User: Which surface of the target does this nanobody cover? The target is a ubiquitin-like domain-containing protein from Bacteroidota, and residues are numbered sequentially along each chain shown.
Target sequence: MADYNETSVINVIIRLMPGGDELDVELPLYSTGKEIIEELLNSDLVPRNDPQGNPYTYKLVSKDSGMEIVPEKSLHSLGVKAGNTLLMMPELVAGA
Starting nanobody: QVQLVESGGGLVQAGGSLRLSCAASGIPIILKPMAWYRQDPGKQRALVARIASGGDTQYDDSVKGRFTISRDNAKNTVHLQMNSLKPEDTAVYYCNAERFFSPGAYWGQGTQVTVSS

Expert: In the model, it covers the target's edge strand from Val25 to Pro28, the neighbouring helix at Glu35, Ile36, Glu39 and Leu40, and the loop at Tyr30 and Ser31. On the binder, Phe100 and Phe101 in CDR3 pack on the strand and helix. The backbones of Phe101 and Gly104 hydrogen-bond to the target's Glu26. In CDR2, Arg50 forms a salt bridge with Glu35, and its side chain, like that of Gln58, hydrogen-bonds to the backbone of Tyr30. Framework residues Tyr37 and Trp107 pack on Ser8. All of this is computed, structures and outcomes alike: a model's judgement of the interface, not a laboratory assay, decides each label, and whether any design really binds is unknown. The starting nanobody is the first reference.

User: Does the p.Phe100Tyr variant bind the target less well than the reference?

Expert: Yes, much less well, by prediction. In the reference, the binder's Phe100 packs on the target's Pro28, Ser31, Glu35, Ile36 and Glu39. The model doesn't place Tyr100 reliably, so its contacts can't be compared. Tyrosine keeps the ring but adds a polar hydroxyl, which probably suits this largely greasy contact poorly. The reference stays as it was.

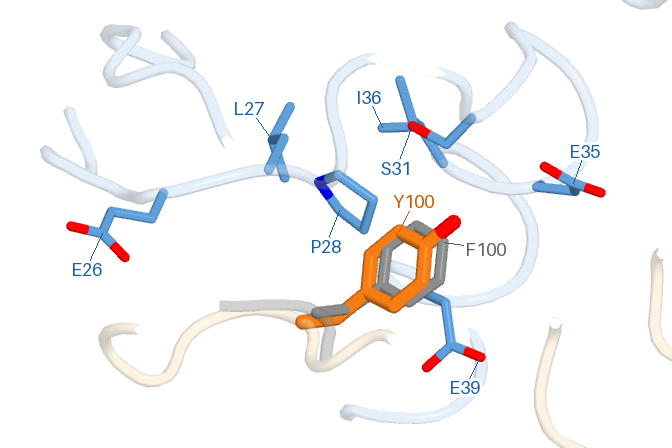
Close-up of p.Phe100Tyr near target residues Pro28, Ser31, Glu35, Ile36 and Glu39, with the old side chain gray, the new one orange and the target blue. The close-ups each come from a single predicted structure, whose polar contacts are dashed; the discussion ignores those that don't recur across predictions.

User: What is the expected effect of p.Phe101Tyr with p.Pro103Arg on binding?

Expert: It is expected to diminish binding strongly. Phe101 of the binder packs on the target's Val25, Leu27, Glu39 and Leu40, while Pro103 only grazes Glu26. Neither replacement is positioned with confidence. The tyrosine hydroxyl may be unwelcome among those aliphatic side chains, but the pair can't say which mutation does the harm. The reference is unchanged.

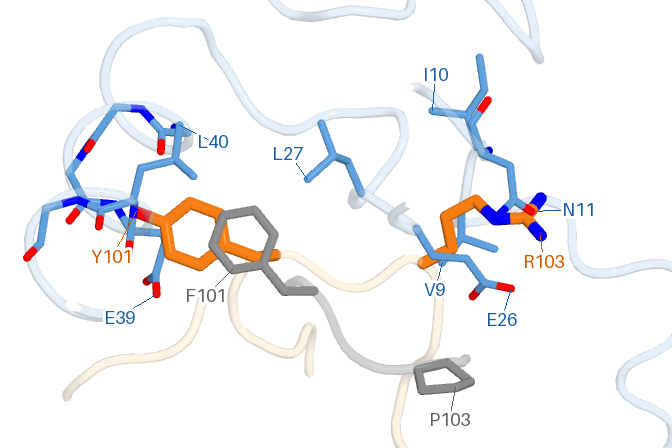
Close-up of p.Phe101Tyr with p.Pro103Arg, laid onto the earlier design's pose, near target residues Glu26, Leu27, Glu39 and Leu40.

User: Does the p.Phe101Leu variant lose affinity for the target?

Expert: Yes, affinity is predicted to be lost, though the drop isn't among the largest. Leucine is still hydrophobic, but it is smaller than phenylalanine and has no aromatic ring, so it probably fills the space beside the target's Val25, Leu27 and Leu40 less completely. Its modelled position is too uncertain to show which contacts survive. The reference keeps Phe101.

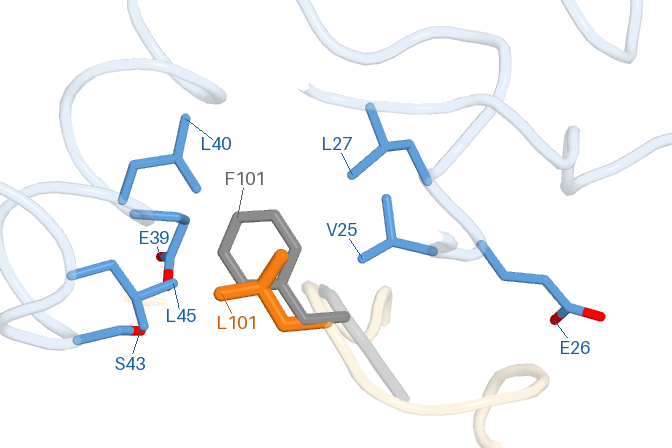
Close-up of p.Phe101Leu near target residues Val25, Glu26, Leu27, Glu39 and Leu40.

User: True or false: p.Leu31Phe with p.Arg50Gln would boost the binder's affinity for the target.

Expert: False; predicted affinity goes down, and steeply. Leu31, in CDR1, makes only slight contact with the target's Glu39. Arg50 does far more, pairing with Glu35 and Tyr30. Glutamine is polar but uncharged, so it can't keep the salt bridge, a likely reason for the loss, although two mutations came together. The variant's own contacts are unclear, and the reference stands.

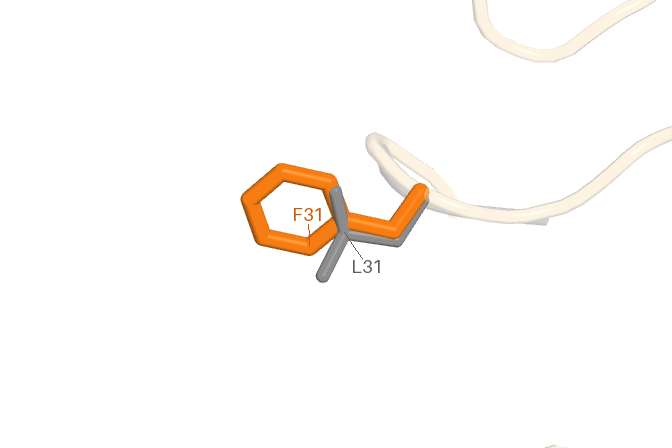
Close-up of p.Leu31Phe, laid onto the earlier design's pose, with no target residue close enough to be drawn.

User: Is predicted binding better after p.Arg99His with p.Pro103Glu, or not?

Expert: Not. It's predicted to be worse. Both residues sit in CDR3 and touch the target's Glu26 lightly, Arg99 also reaching Pro28. His99 keeps only a slight touch on Pro28, and Glu103 has no lasting contact. The pair trades positive charge for negative near an acidic residue, which may explain the loss. Arg45 of the binder newly packs on the target's Tyr4, without rescuing the design. The reference remains.

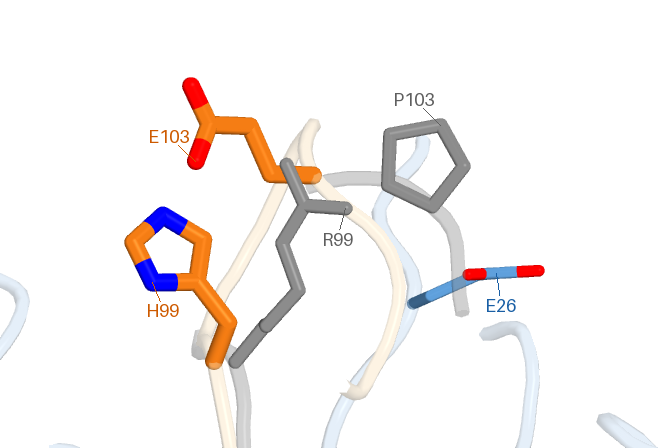
Close-up of p.Arg99His with p.Pro103Glu near target residue Glu26.

User: Is the p.Leu31Phe variant, this time alone, a weaker or stronger partner for the target?

Expert: Stronger, it appears from the prediction. The contacts don't explain why: Phe31 has no stable contact with the target, and the binder's Glu98 now lies near Glu35, a pairing of like charges that should not help. Since this mutation is favored alone, the earlier failure alongside p.Arg50Gln points to the loss of Arg50. Phe31 is carried forward in the new reference.

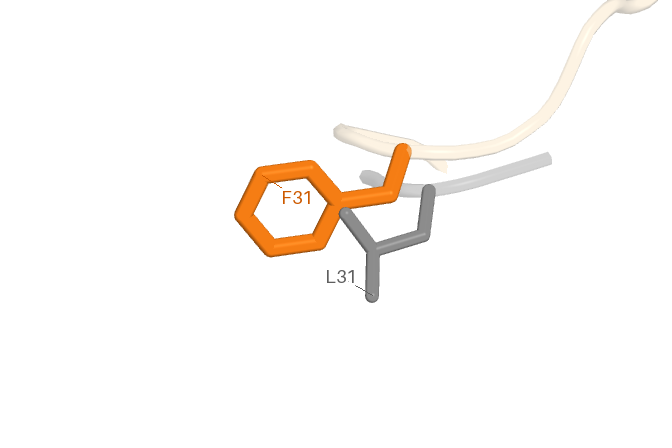
Close-up of p.Leu31Phe, with no target residue close enough to be drawn.

User: With Phe31 in place, does the p.Phe101Tyr and p.Pro103Arg variant bind the target less well than the reference?

Expert: Yes, far less well, as predicted by the model. The same pair fared just as badly without Phe31. Phe101 still packs on the target's Val25, Leu27, Glu39 and Leu40 in the reference, and again neither new residue has a dependable position. An added hydroxyl in a mostly hydrophobic contact remains a plausible cause, but the pair leaves it unproven. The reference doesn't change.

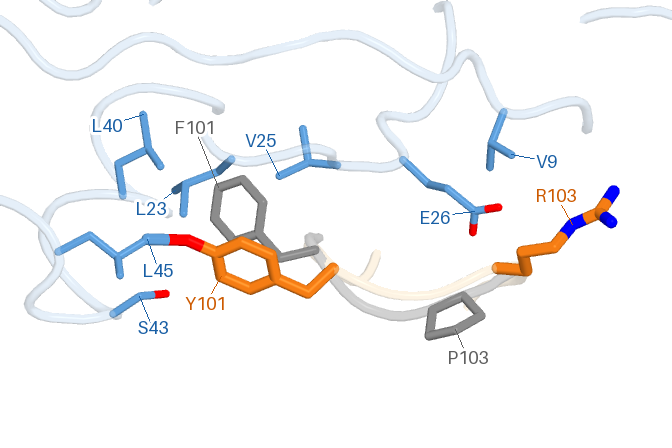
Close-up of p.Phe101Tyr with p.Pro103Arg near target residues Val25, Glu26 and Leu40.

User: In short, what is the expected effect of p.Gly104Lys on binding?

Expert: It is expected to diminish binding severely. Gly104, in CDR3, hydrogen-bonds to the target's Glu26 through its backbone. Lysine's positive charge might seem suited to glutamate, but it brings a long side chain to a position that had none, and that bulk probably disturbs the close approach. The model gives no trustworthy placement for Lys104. Gly104 stays in the reference.

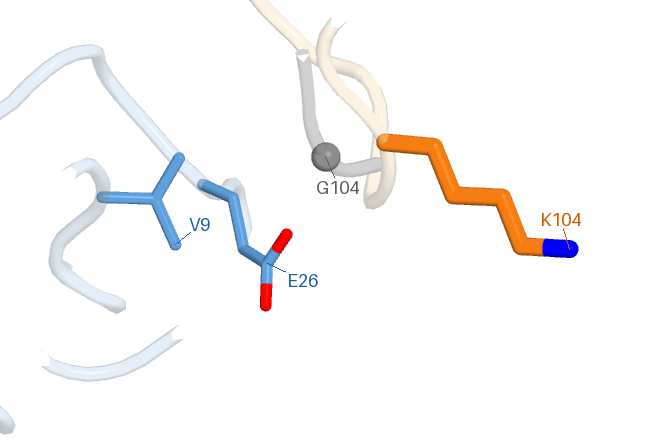
Close-up of p.Gly104Lys near target residues Val9 and Glu26.

User: Does the p.Ser102Ala and p.Ala105Gly variant lose affinity for the target?

Expert: No, it is predicted to gain affinity. Both positions are in CDR3. Ala102 brushes the target's Glu26 much as Ser102 did, while Gly105 gives up a slight touch on Ser8. Glu98 is no longer listed close to the like-charged Glu35, which might help, but the direct contacts don't account for the gain, and neither mutation can claim it alone. Both enter the new reference.

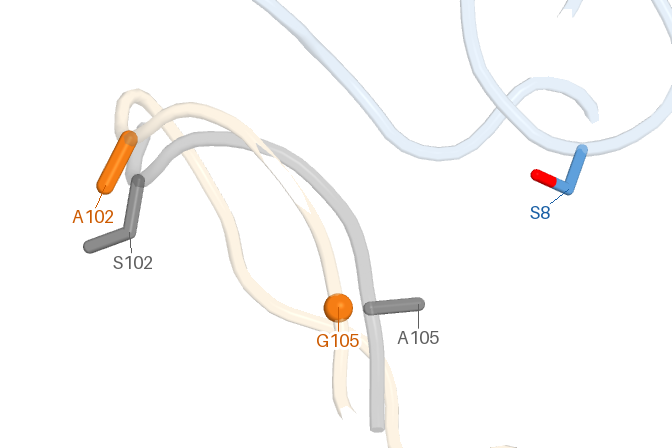
Close-up of p.Ser102Ala with p.Ala105Gly near target residue Ser8.

User: True or false: p.Asp56Ser would boost the binder's affinity for the target.

Expert: False; affinity is predicted to go down. Asp56 lies in CDR2 and has no steady contact with the target, and neither does Ser56. The binder's Gln44 even gains packing on the target's Asn5. The mutation removes a negative charge, but nothing in the contacts shows why that should matter, so the loss is unexplained. Asp56 is kept.

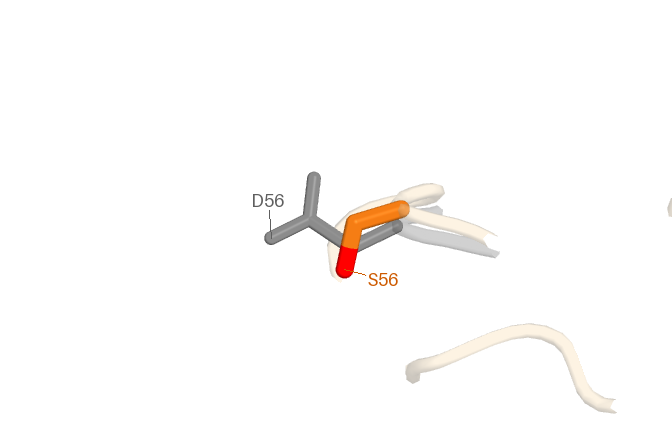
Close-up of p.Asp56Ser, with no target residue close enough to be drawn.

User: Is predicted binding better after p.Gln58Tyr with p.Phe101Met, or not?

Expert: Not. It's predicted to be much worse. Gln58, in CDR2, uses its side chain to hydrogen-bond to the backbone of the target's Tyr30, and Phe101 fills its usual place against the strand and helix. Methionine is hydrophobic but not aromatic, so it may replace the phenyl ring poorly. The share due to Tyr58 is unknown, and the model is unsure where either residue goes. The reference holds.

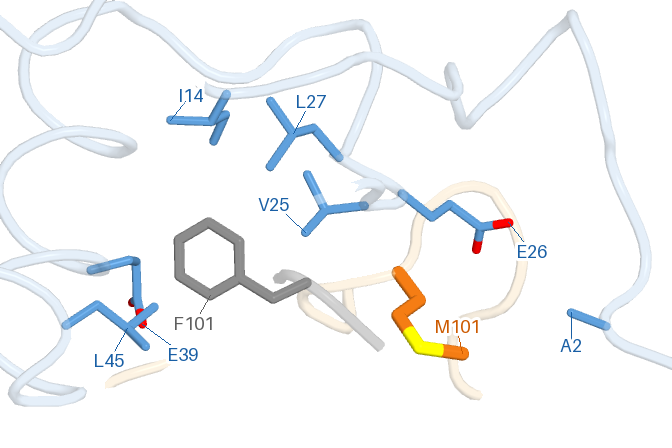
Close-up of p.Phe101Met, laid onto the earlier design's pose, near target residues Val25, Glu26, Leu27 and Glu39.

User: Is the p.Arg50Glu and p.Gly104Asp variant a weaker or stronger partner for the target?

Expert: Weaker by a wide margin, it appears from the prediction. Glu50 puts a negative charge where Arg50 paired with the target's Glu35, and Asp104 puts another by Glu26. Repulsion is therefore a likely cause, though the two mutations can't be separated here. No reliable contacts are available for either new residue. The reference retains Arg50 and Gly104.

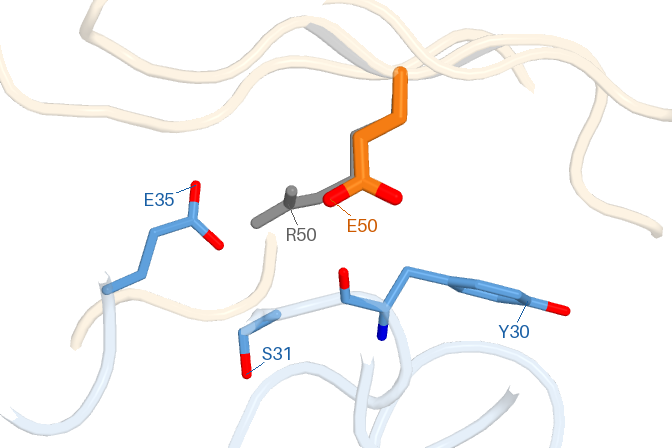
Close-up of p.Arg50Glu, laid onto the earlier design's pose, near target residues Tyr30, Ser31 and Glu35.

User: Does the p.Phe100Trp variant bind the target less well than the reference?

Expert: Yes, far less well, according to the prediction. Tryptophan is aromatic, like the phenylalanine that packs on the target's Pro28, Ser31, Glu35, Ile36 and Glu39, but it is larger. The space probably has little room for that extra bulk. Trp100 can't be placed with confidence, so this stays an inference. Phe100 remains in the reference.

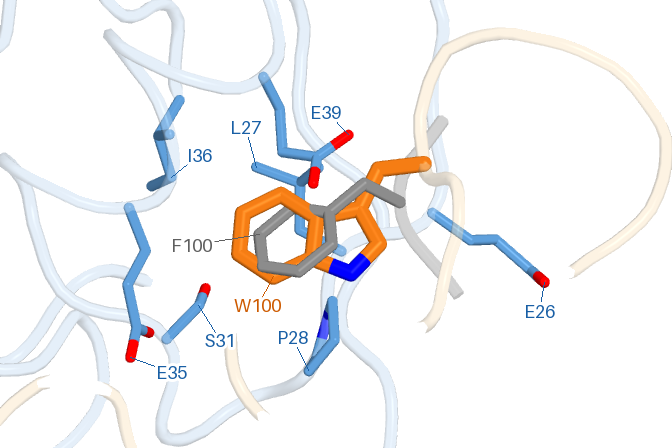
Close-up of p.Phe100Trp near target residues Pro28, Ser31, Glu35, Ile36 and Glu39.

User: What is the expected effect of p.Phe101Gly on binding?

Expert: It is expected to diminish binding greatly. Glycine has no side chain to pack on the target's Val25, Leu27, Glu39 and Leu40, so the hydrophobic contact made by Phe101 is probably lost. Whether the backbone hydrogen bonding with Glu26 persists can't be told from so uncertain a model. The reference is untouched.

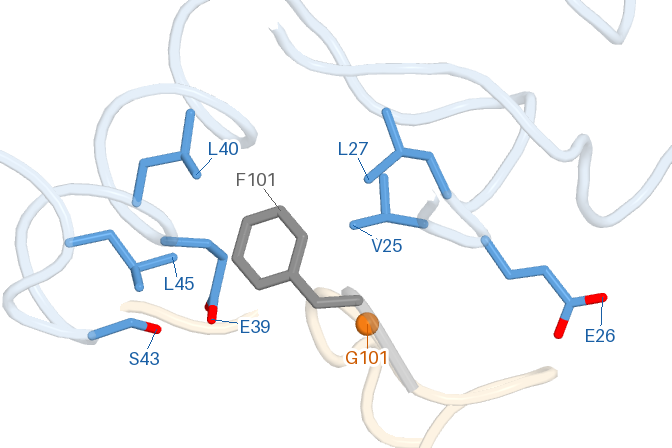
Close-up of p.Phe101Gly near target residues Val25, Glu26, Leu27, Glu39 and Leu40.

User: Does the p.Phe101Tyr variant, without any change at Pro103, lose affinity for the target?

Expert: Yes, much of its affinity is predicted to be lost. This isolates the tyrosine: it is harmful in the model without Arg103, though what Arg103 adds is still unknown. The ring is retained, so the added polar hydroxyl is the likely problem beside the target's Val25, Leu27 and Leu40. Tyr101's exact contacts are unresolved. Phe101 stays.

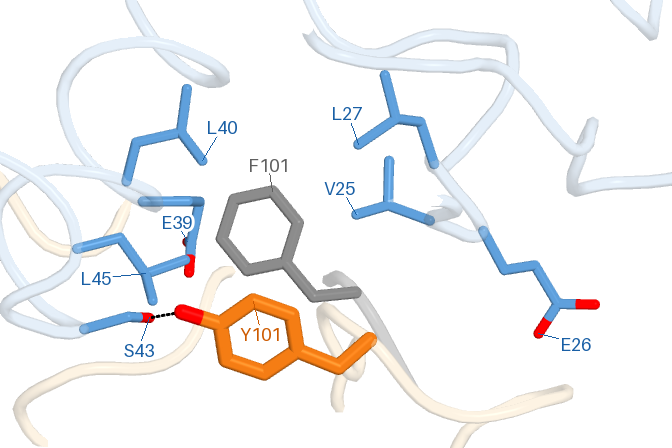
Close-up of p.Phe101Tyr near target residues Val25, Glu26, Leu27, Glu39 and Leu40.

User: True or false: p.Arg50His with p.Ala52Val would boost the binder's affinity for the target.

Expert: False; predicted affinity goes down sharply. Both residues are in CDR2. Arg50 pairs with the target's Glu35 and packs on Tyr30, whereas Ala52 barely meets Glu35. Histidine is shorter than arginine and often uncharged, so it probably replaces the salt bridge poorly. Valine's added bulk could also contribute, and the new contacts are not defined. The reference is retained.

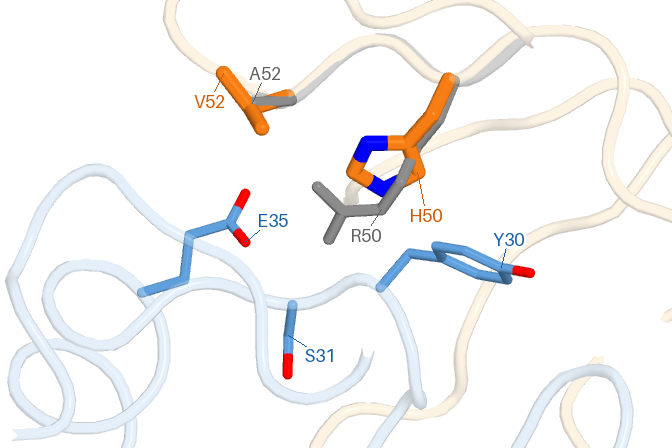
Close-up of p.Arg50His with p.Ala52Val, laid onto the earlier design's pose, near target residues Tyr30, Ser31 and Glu35.

User: Is predicted binding better after p.Ala102Val, or not?

Expert: Better, yes, in the prediction. Valine is larger and more hydrophobic than alanine, yet Val102 touches the target's Glu26 only lightly, as Ala102 did. The listed contacts therefore don't explain the gain. Val102 is carried forward.

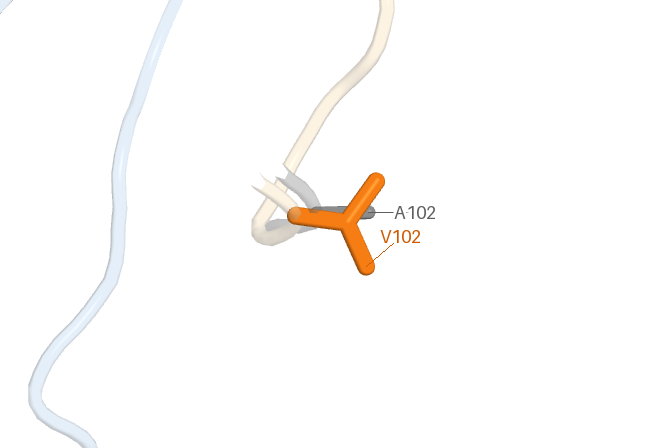
Close-up of p.Ala102Val, with no target residue close enough to be drawn.

User: Which design is the overall best, and what does it contain?

Expert: The last one, which combines Phe31, Val102 and Gly105 and is predicted to be far better than the starting nanobody. Its main contacts are largely those present at the start, so the improvement can't be traced to a new anchor.
Final nanobody: QVQLVESGGGLVQAGGSLRLSCAASGIPIIFKPMAWYRQDPGKQRALVARIASGGDTQYDDSVKGRFTISRDNAKNTVHLQMNSLKPEDTAVYYCNAERFFVPGGYWGQGTQVTVSS

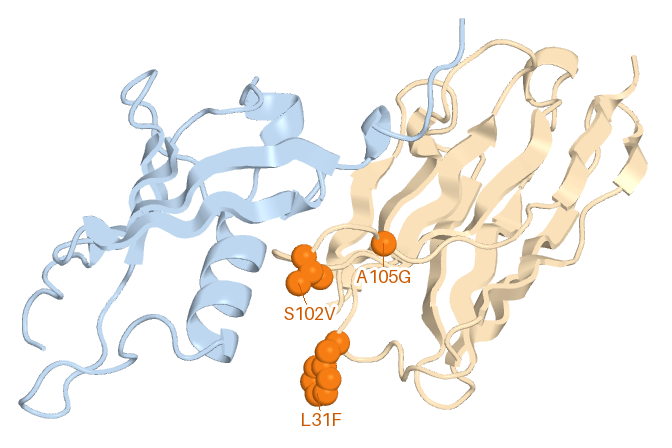
The whole final complex, with the target pale blue, the binder pale orange and the side chains that differ from the start shown as orange spheres.

User: What, then, does this target want from a binder?

Expert: The predictions favor phenylalanine at binder positions 100 and 101. Position 100 meets the target's Pro28 and Ile36, and both tyrosine and tryptophan are disfavored there. Position 101 meets Val25, Leu27 and Leu40; tyrosine, leucine and glycine each fail alone, and methionine fails alongside a second mutation. Aromatic, nonpolar and phenyl-sized is the safest reading.

At position 50, keep arginine, whose positive charge answers the target's Glu35. Glutamine, glutamate and histidine all appear in disfavored designs, always with a partner mutation, though Phe31 is favorable without glutamine. Keep Gly104 beside Glu26: lysine fails alone, and aspartate fails in a pair. Gln58 is worth keeping for its hydrogen bond to Tyr30, but its own importance is untested.

Avoid adding negative charge near Glu26 and Glu35, a caution that rests on paired mutations. Finally, positions with little direct contact still matter in the model: Phe31 and Val102 help, while losing Asp56 hurts, for reasons the contacts don't reveal.